Engineer: The target is a NUDIX hydrolase from Bacillota: MYFNEVLGIKEVGKEEKVFYRVAIRAVILNDDKILMVKSNTGDYKFPGGGVENGETPEETLRREVTEETGYILDEVKDEMGIIIERDRRKKKGYSLFEMTSHYYFCDVTNEKVEQNLDKYEEELGFLPVWISLDDAIKENERVIEEEKTNINPWVNRETFVLSKIKEYIYKDK

The starting binder is: MRVPTKDELEDIIEAFLEGASKESAEIMEAIASNEEELEGITFDELYDLMEKIAGSKKSPAFQKYKRAVLRIAH

A model of the two together, with the target as the first chain:
């Protein structure tokens, strides 16, 4: 495991109630490129999403990778790292919201089918792209700088993770 | 797209209300107080409903709602 980081609120009081969400995300490397999902604002996101209906991590990855990219998952490998995002909720009952994103190394086959995007993803123009780590980081940093308040909620997290992957890959080459 | 859980639905309704006009908030709260109206609603169906209540995709209510869904499901 190469990272385990908390973004946002770092401390949880004993009496706080937390609304938990779990997401599984794919790190798919082929030579010097990584498979990402590009939005119409120019940022790059890892293929992945929230766990549904008691899915295992592999089941979530297989569903989300195919839906978002059209690529077919071949193998799920080791877990690379974890990002925890924690925010204050304003609602009765739960005082905090916490999303835990698990990142797994994966491979895909050469097969490709059509994407199956939801309305939110269609509006964002989700497009699968093989891109270098440097270019994905550069474009995400540009989006953060230019958009400031309307960036997609994943951009800071995904940029951090892309940087960790770059650090790991060059260290082991 | 799947059906949100009860906790997810409460979270995204709260996000909508943070940006809602008085009129949109009253409509949303009336619908939410009768949870049978939202039973079985998918995220895609909610998209259309929330846009209608907010009156525009550009409204702060719709934008806050949409951001909350993106965070939960993506």
């Amino acid at each position: 495991m190469y990272f385990n980081e908390v973004l946002g609120i770092k401390e949880v009081g004993k009496e706080e109630k937390v609304f938990y969400r779990v997401a599984i995300r794919a790190v798919i490397l082929n030579d010097d490129k990584i498979l990402m999902v590009k939005s119409n604002t120019g940022d790059y996101k890892f293929p992945g999403g929230g766990v549904e209906n008691g899915e295992t991590p592999e089941e979530t990855l297989r569903r989300e990778v195919t839906e978002e990219t059209g690529y077919i998952l071949d193998e799920v490998k080791d877990e690379m790292g974890i990002i925890i995002e924690r925010d204050r909720r304003k609602k009765k009952g739960y005082s905090l919201f916490e999303m835990t994103s698990h990142y797994y190394f994966c491979d895909v086959t050469n097969e490709k089918v059509e994407q199956n995007l939801d309305k939110y993803e269609e509006e964002l123009g989700f497009l699968p792209v093989w891109i270098s780590l440097d270019d994905a980081i550069k474009e995400n940093e540009r989006v953060i700088e230019e958009e400031k308040t309307n960036i997609n909620p994943w951009v800071n997290r995904e940029t951090f993770v892309l940087s960790k992957i770059k650090e790991y890959i060059y260290k082991d080459k | 797209m799947r059906v949100p859980t009860k906790d997810e639905l409460e979270d995204i309704i709260e996000a909508f209300l943070e940006g809602a006009s008085k009129e949109s908030a009253e409509i949303m709260e009336a619908i939410a107080s009768n949870e049978e109206e939202l039973e079985g609603i998918t995220f895609d169906e909610l998209y259309d409903l929330m846009e209608k209540i907010a009156g525009s995709k550009k409204s702060p209510a719709f934008q806050k709602y949409k951001r909350a869904v993106l965070r939960i499901a993506h």

Analyst: Every structure and outcome here is computed, and none is measured.

Engineer: The first round is E10Y/Y65R. Binder E10 grazes target K91, while Y65 lies against target Y120 and hydrogen-bonds to it. What happens?

Analyst: Predicted affinity is far lower, and the binder has no reliable placement. Arginine may sit poorly beside Y120, but either mutation could be responsible.

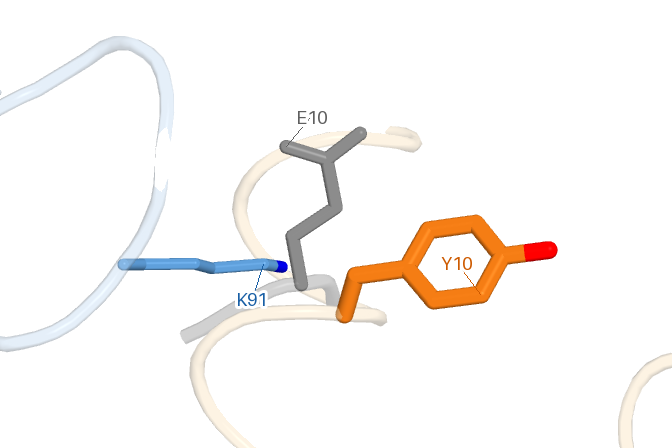
E10Y near target K91, overlaid on the earlier pose, with the old side chain gray, the new one orange and the target blue. Throughout, dashed lines are the polar contacts of just the one model drawn; the description keeps to bonds found in a majority of the models.

Engineer: What about E10D/Y47R? Besides E10's faint contact, Y47 rests against target K119, Y120 and E123, hydrogen-bonding to E123.

Analyst: The modelled interface deteriorates. D10 makes no lasting contact, while R47 stays against K119 and Y120 and forms a salt bridge with E123. If position 47 is the cause, an ion pair may not replace an aromatic face.

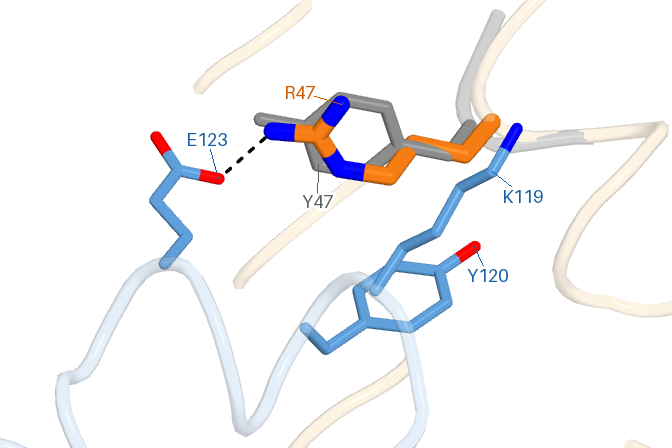
Y47R with target K119, Y120 and E123.

Engineer: Next is L46G/K66D. L46 brushes target Y120; K66 leans on it and pairs with target E123.

Analyst: Predicted binding is reduced, with no dependable pose. Aspartate could repel E123, and glycine could loosen the third helix.

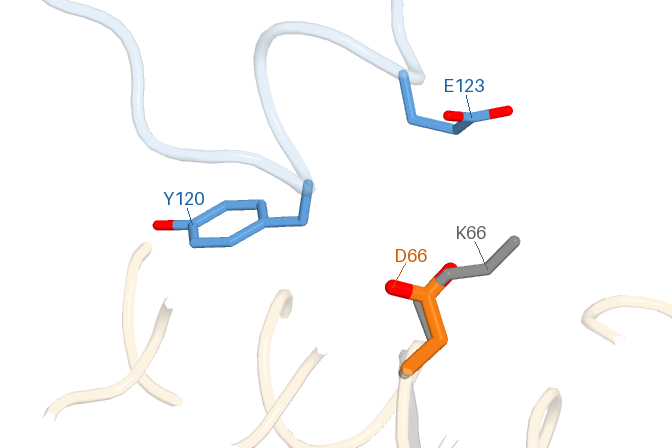
K66D with target Y120 and E123.

Engineer: And E14D/E18G, in the first helix? E14 contacts target K90 and K91 and hydrogen-bonds to their backbone; E18 just reaches K90.

Analyst: Predicted binding is essentially unchanged. D14 touches only K91, G18 has no steady partner, and binder Y65 leaves Y120. Those backbone bonds seem dispensable.

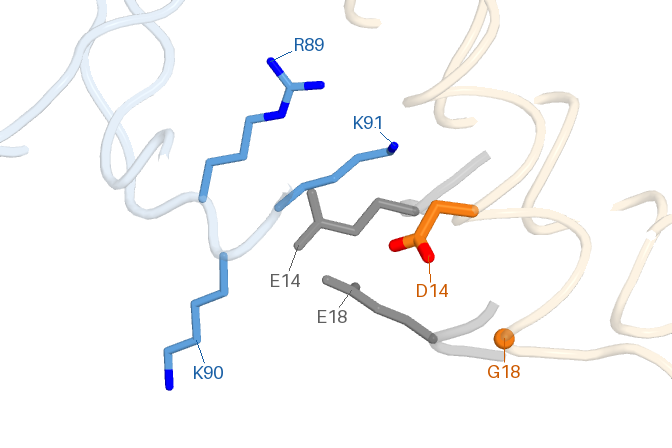
E14D/E18G with target R89, K90 and K91.

Engineer: Suppose the same E14D comes as E14D/I72A. I72, in the fourth helix, sits against target F97.

Analyst: Predicted affinity is lower, and the pose is uncertain. Since E14D was tolerated before, suspicion falls on alanine, which offers F97 little hydrophobic surface.

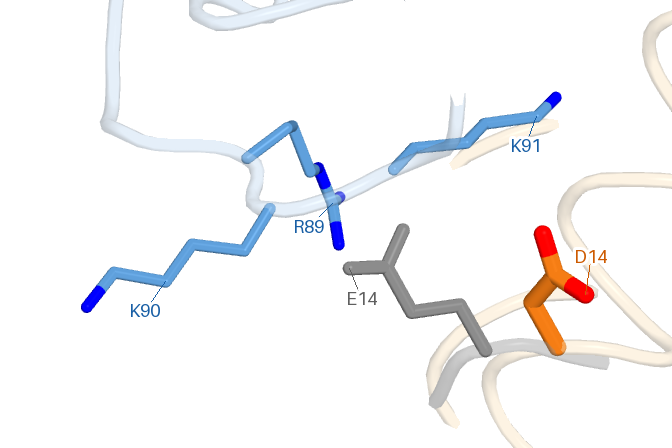
E14D with target R89, K90 and K91.

Engineer: How does E18Q/R71H fare? E18 skims target K90; R71 pairs with target D87 and lies against F97.

Analyst: The modelled interface deteriorates. Q18 gains a hydrogen bond to the K90 backbone, and H71 keeps F97 but loses the salt bridge. Shorter, mostly neutral histidine probably serves D87 poorly.

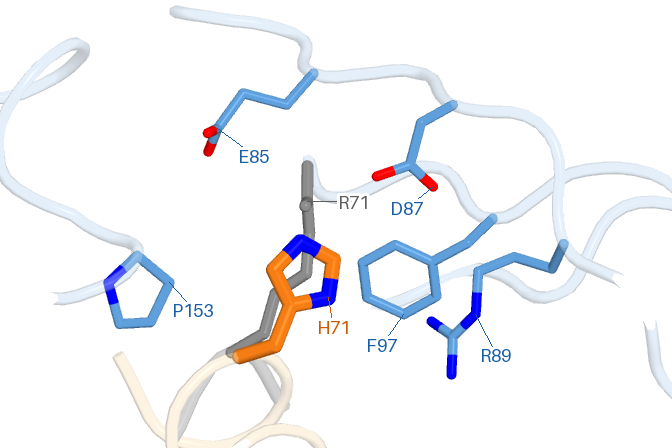
R71H with target E85, D87, R89, F97 and P153.

Engineer: What of D7E alone? D7, in the first helix, touches target F19 and Y94 and hydrogen-bonds to Y94.

Analyst: Predicted affinity is higher, making this the running best. E7 meets both rings without that hydrogen bond. Its extra methylene may fit them better, though the contacts show no clear gain.

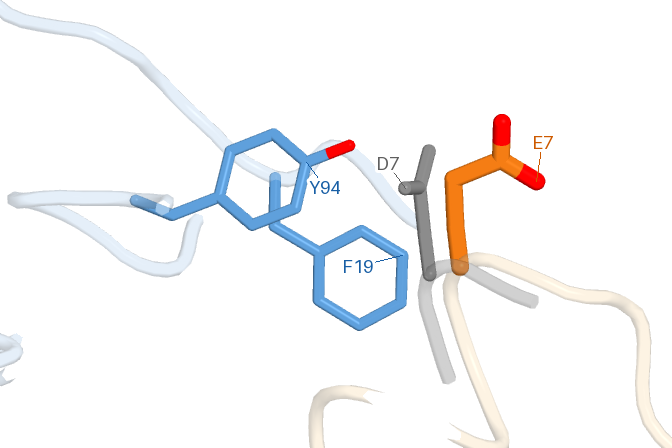
D7E with target F19 and Y94.

Engineer: On that design comes E8Q/K66H. E8 touches target F19 and pairs with R21; K66 still meets Y120 and E123.

Analyst: Predicted binding is reduced. H66 contacts Y120, E123 and L124 and hydrogen-bonds to the Y120 backbone, but Q8 hardly reaches R21. Both positions lose their salt bridges, and either loss might matter.

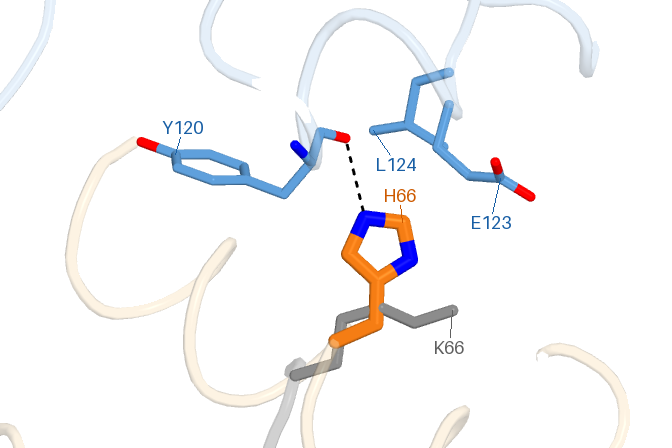
K66H with target Y120, E123 and L124.

Engineer: Then K66M/L70S? That replaces the same lysine, plus a leucine nestled against target L124, P153 and W154.

Analyst: The modelled interface improves, and both mutations join the running best. M66 lies across Y120, E123 and L124, S70 keeps only P153, and binder K57 now pairs with E123. Histidine reached the same residues, so flexible, nonpolar methionine may fit them better, though the two mutations share the credit. Binder Y65 loses Y120 without evident harm.

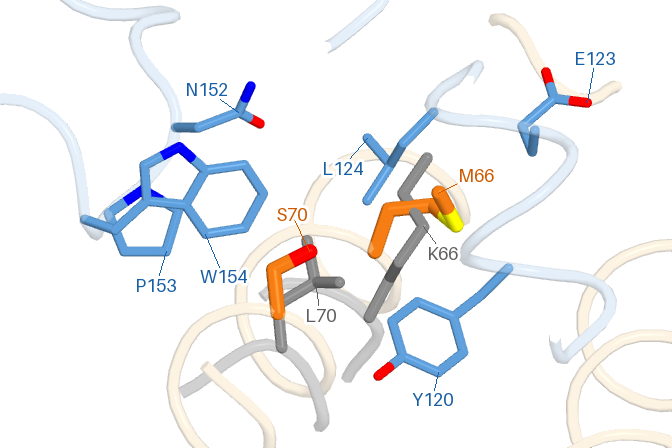
K66M/L70S with target Y120, E123, L124, N152, P153 and W154.

Engineer: Consider D44T/K57R. D44 touches target K119 and hydrogen-bonds to its backbone, close to the like-charged D118. K57, in a loop, lies along target E123 and pairs with it.

Analyst: Predicted affinity is lower. T44 keeps the K119 contacts, and R57 keeps the salt bridge but not the close fit against E123. Removing the apparent repulsion brings no net benefit, and the cause is unclear.

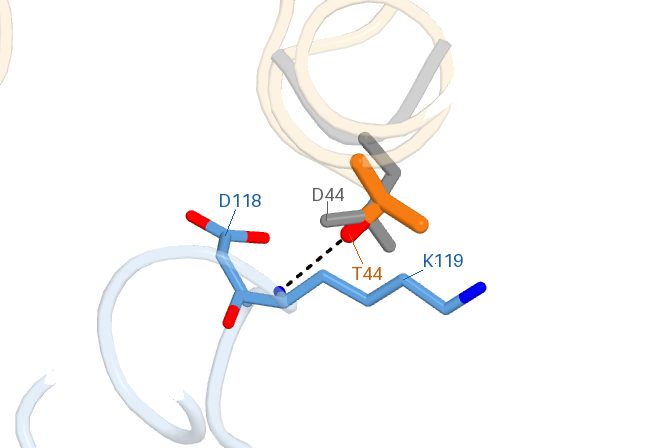
D44T with target D118 and K119.

Engineer: What does S33E/H74N do? S33 has no stable target contact. The terminal H74 sits among target K45, Y120, F126 and W154, hydrogen-bonding to K45, E68, Y120 and E121, and through its backbone to R25 and R157.

Analyst: The modelled interface deteriorates sharply. E33 still finds no partner, while N74 loses the bonds to E68, E121 and R157. The histidine ring probably fills and bridges this pocket better than a small amide.

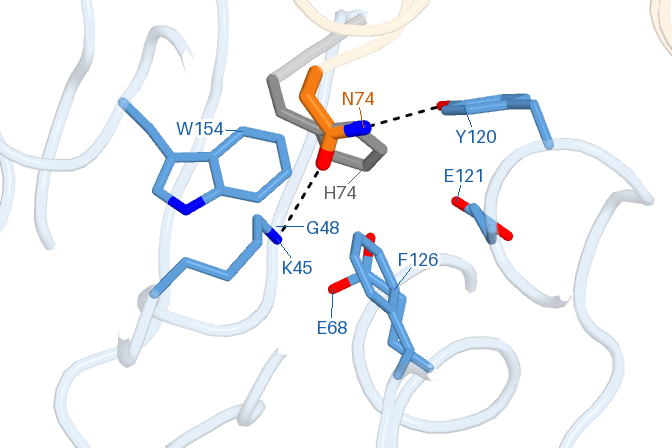
H74N with target K45, G48, E68, Y120, E121, F126 and W154.

Engineer: And E14M/D44S? E14 now rests on target K91, and D44 still holds K119.

Analyst: Predicted binding is greatly reduced. M14 only grazes target K92, while S44 retains the K119 contacts. Both mutations remove a negative charge near target lysines, which may weaken attraction, but the contacts don't explain so large a drop.

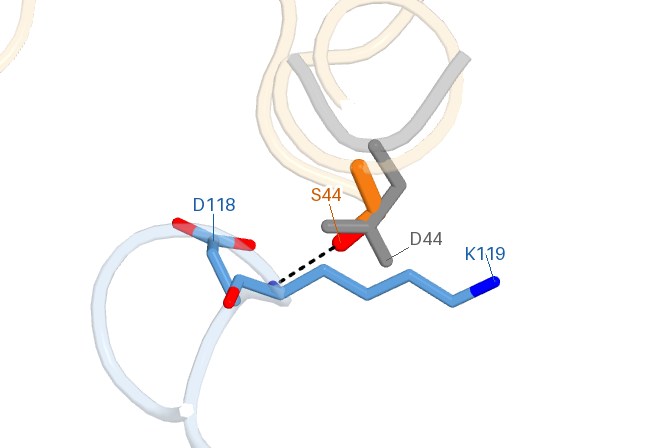
D44S with target D118 and K119.

Engineer: Now E7H/R71K. E7 lies against target F19; R71 pairs with D87 and touches F97 and P153.

Analyst: Predicted binding is about the same, so neither is kept. H7 retains F19, and K71 retains D87 and P153 while leaving F97. Together with R71H, this suggests position 71 mainly needs a long, positive side chain.

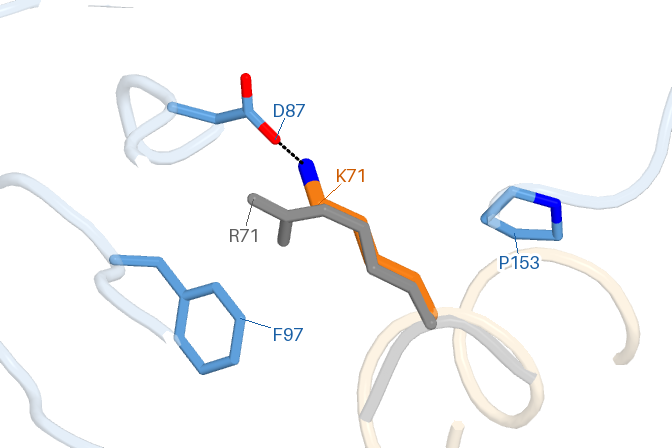
R71K with target D87, F97 and P153.

Engineer: What about D11E/Y47F? D11 pairs with target R89; Y47 still covers K119, Y120 and E123, hydrogen-bonding to E123.

Analyst: Predicted affinity is higher, and both enter the running best. E11 keeps the salt bridge, F47 keeps the same neighbors without the hydrogen bond, and binder E7 bonds to Y94. The ring seems to matter more than its hydroxyl, though glutamate's longer reach could also explain the gain.

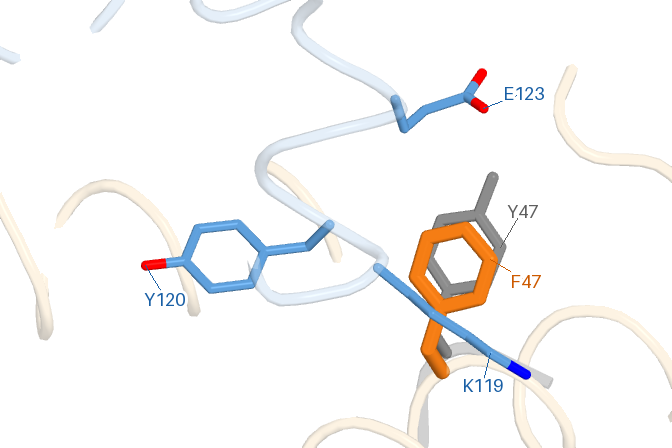
Y47F with target K119, Y120 and E123.

Engineer: And K57E alone, replacing the lysine paired with target E123?

Analyst: Predicted binding is reduced. E57 puts a negative charge beside E123, so attraction likely turns into repulsion.

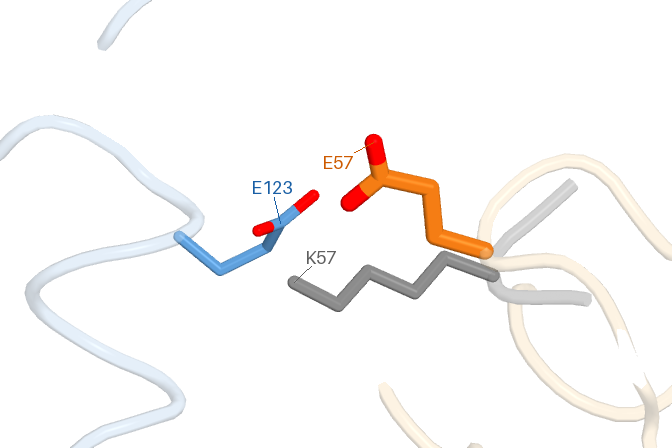
K57E with target E123.

Engineer: Which design is best overall?

Analyst: The one carrying D7E/D11E/Y47F/K66M/L70S. Its predicted binding is greatly improved over the start, with a confidently modelled interface: MRVPTKEELEEIIEAFLEGASKESAEIMEAIASNEEELEGITFDELFDLMEKIAGSKKSPAFQKYMRAVSRIAH

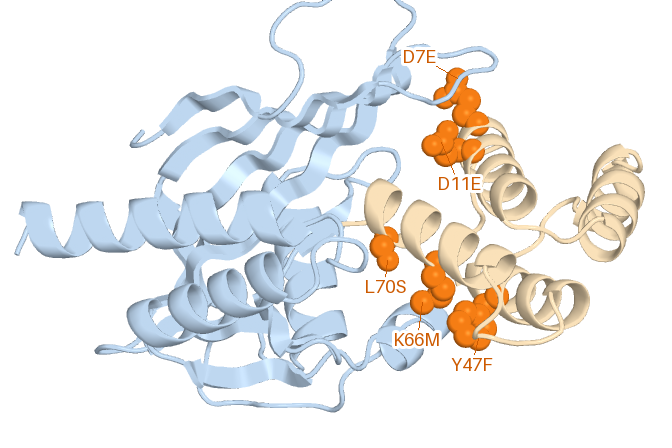
The final complex, with the target pale blue, the binder pale orange and the mutated side chains as orange spheres.

Engineer: What does this target want from a binder?

Analyst: Around target K119, Y120, E123 and L124, the predictions favor an aromatic ring at binder position 47, methionine at 66 alongside serine at 70, lysine at 57 and aspartate at 44. They favor histidine at 74 in the pocket by E121 and W154, arginine or lysine at 71 for D87, and probably a bulky hydrophobic residue at 72. On the first helix, they favor glutamate over aspartate at 7, against F19 and Y94, and acids at 8, 11 and 14 facing R21 and R89.

They disfavor negative charge beside E123, neutralizing those acids and shrinking the side chains at 72 or 74. Only D7E and K57E appear alone, so the other preferences are inferred from paired mutations.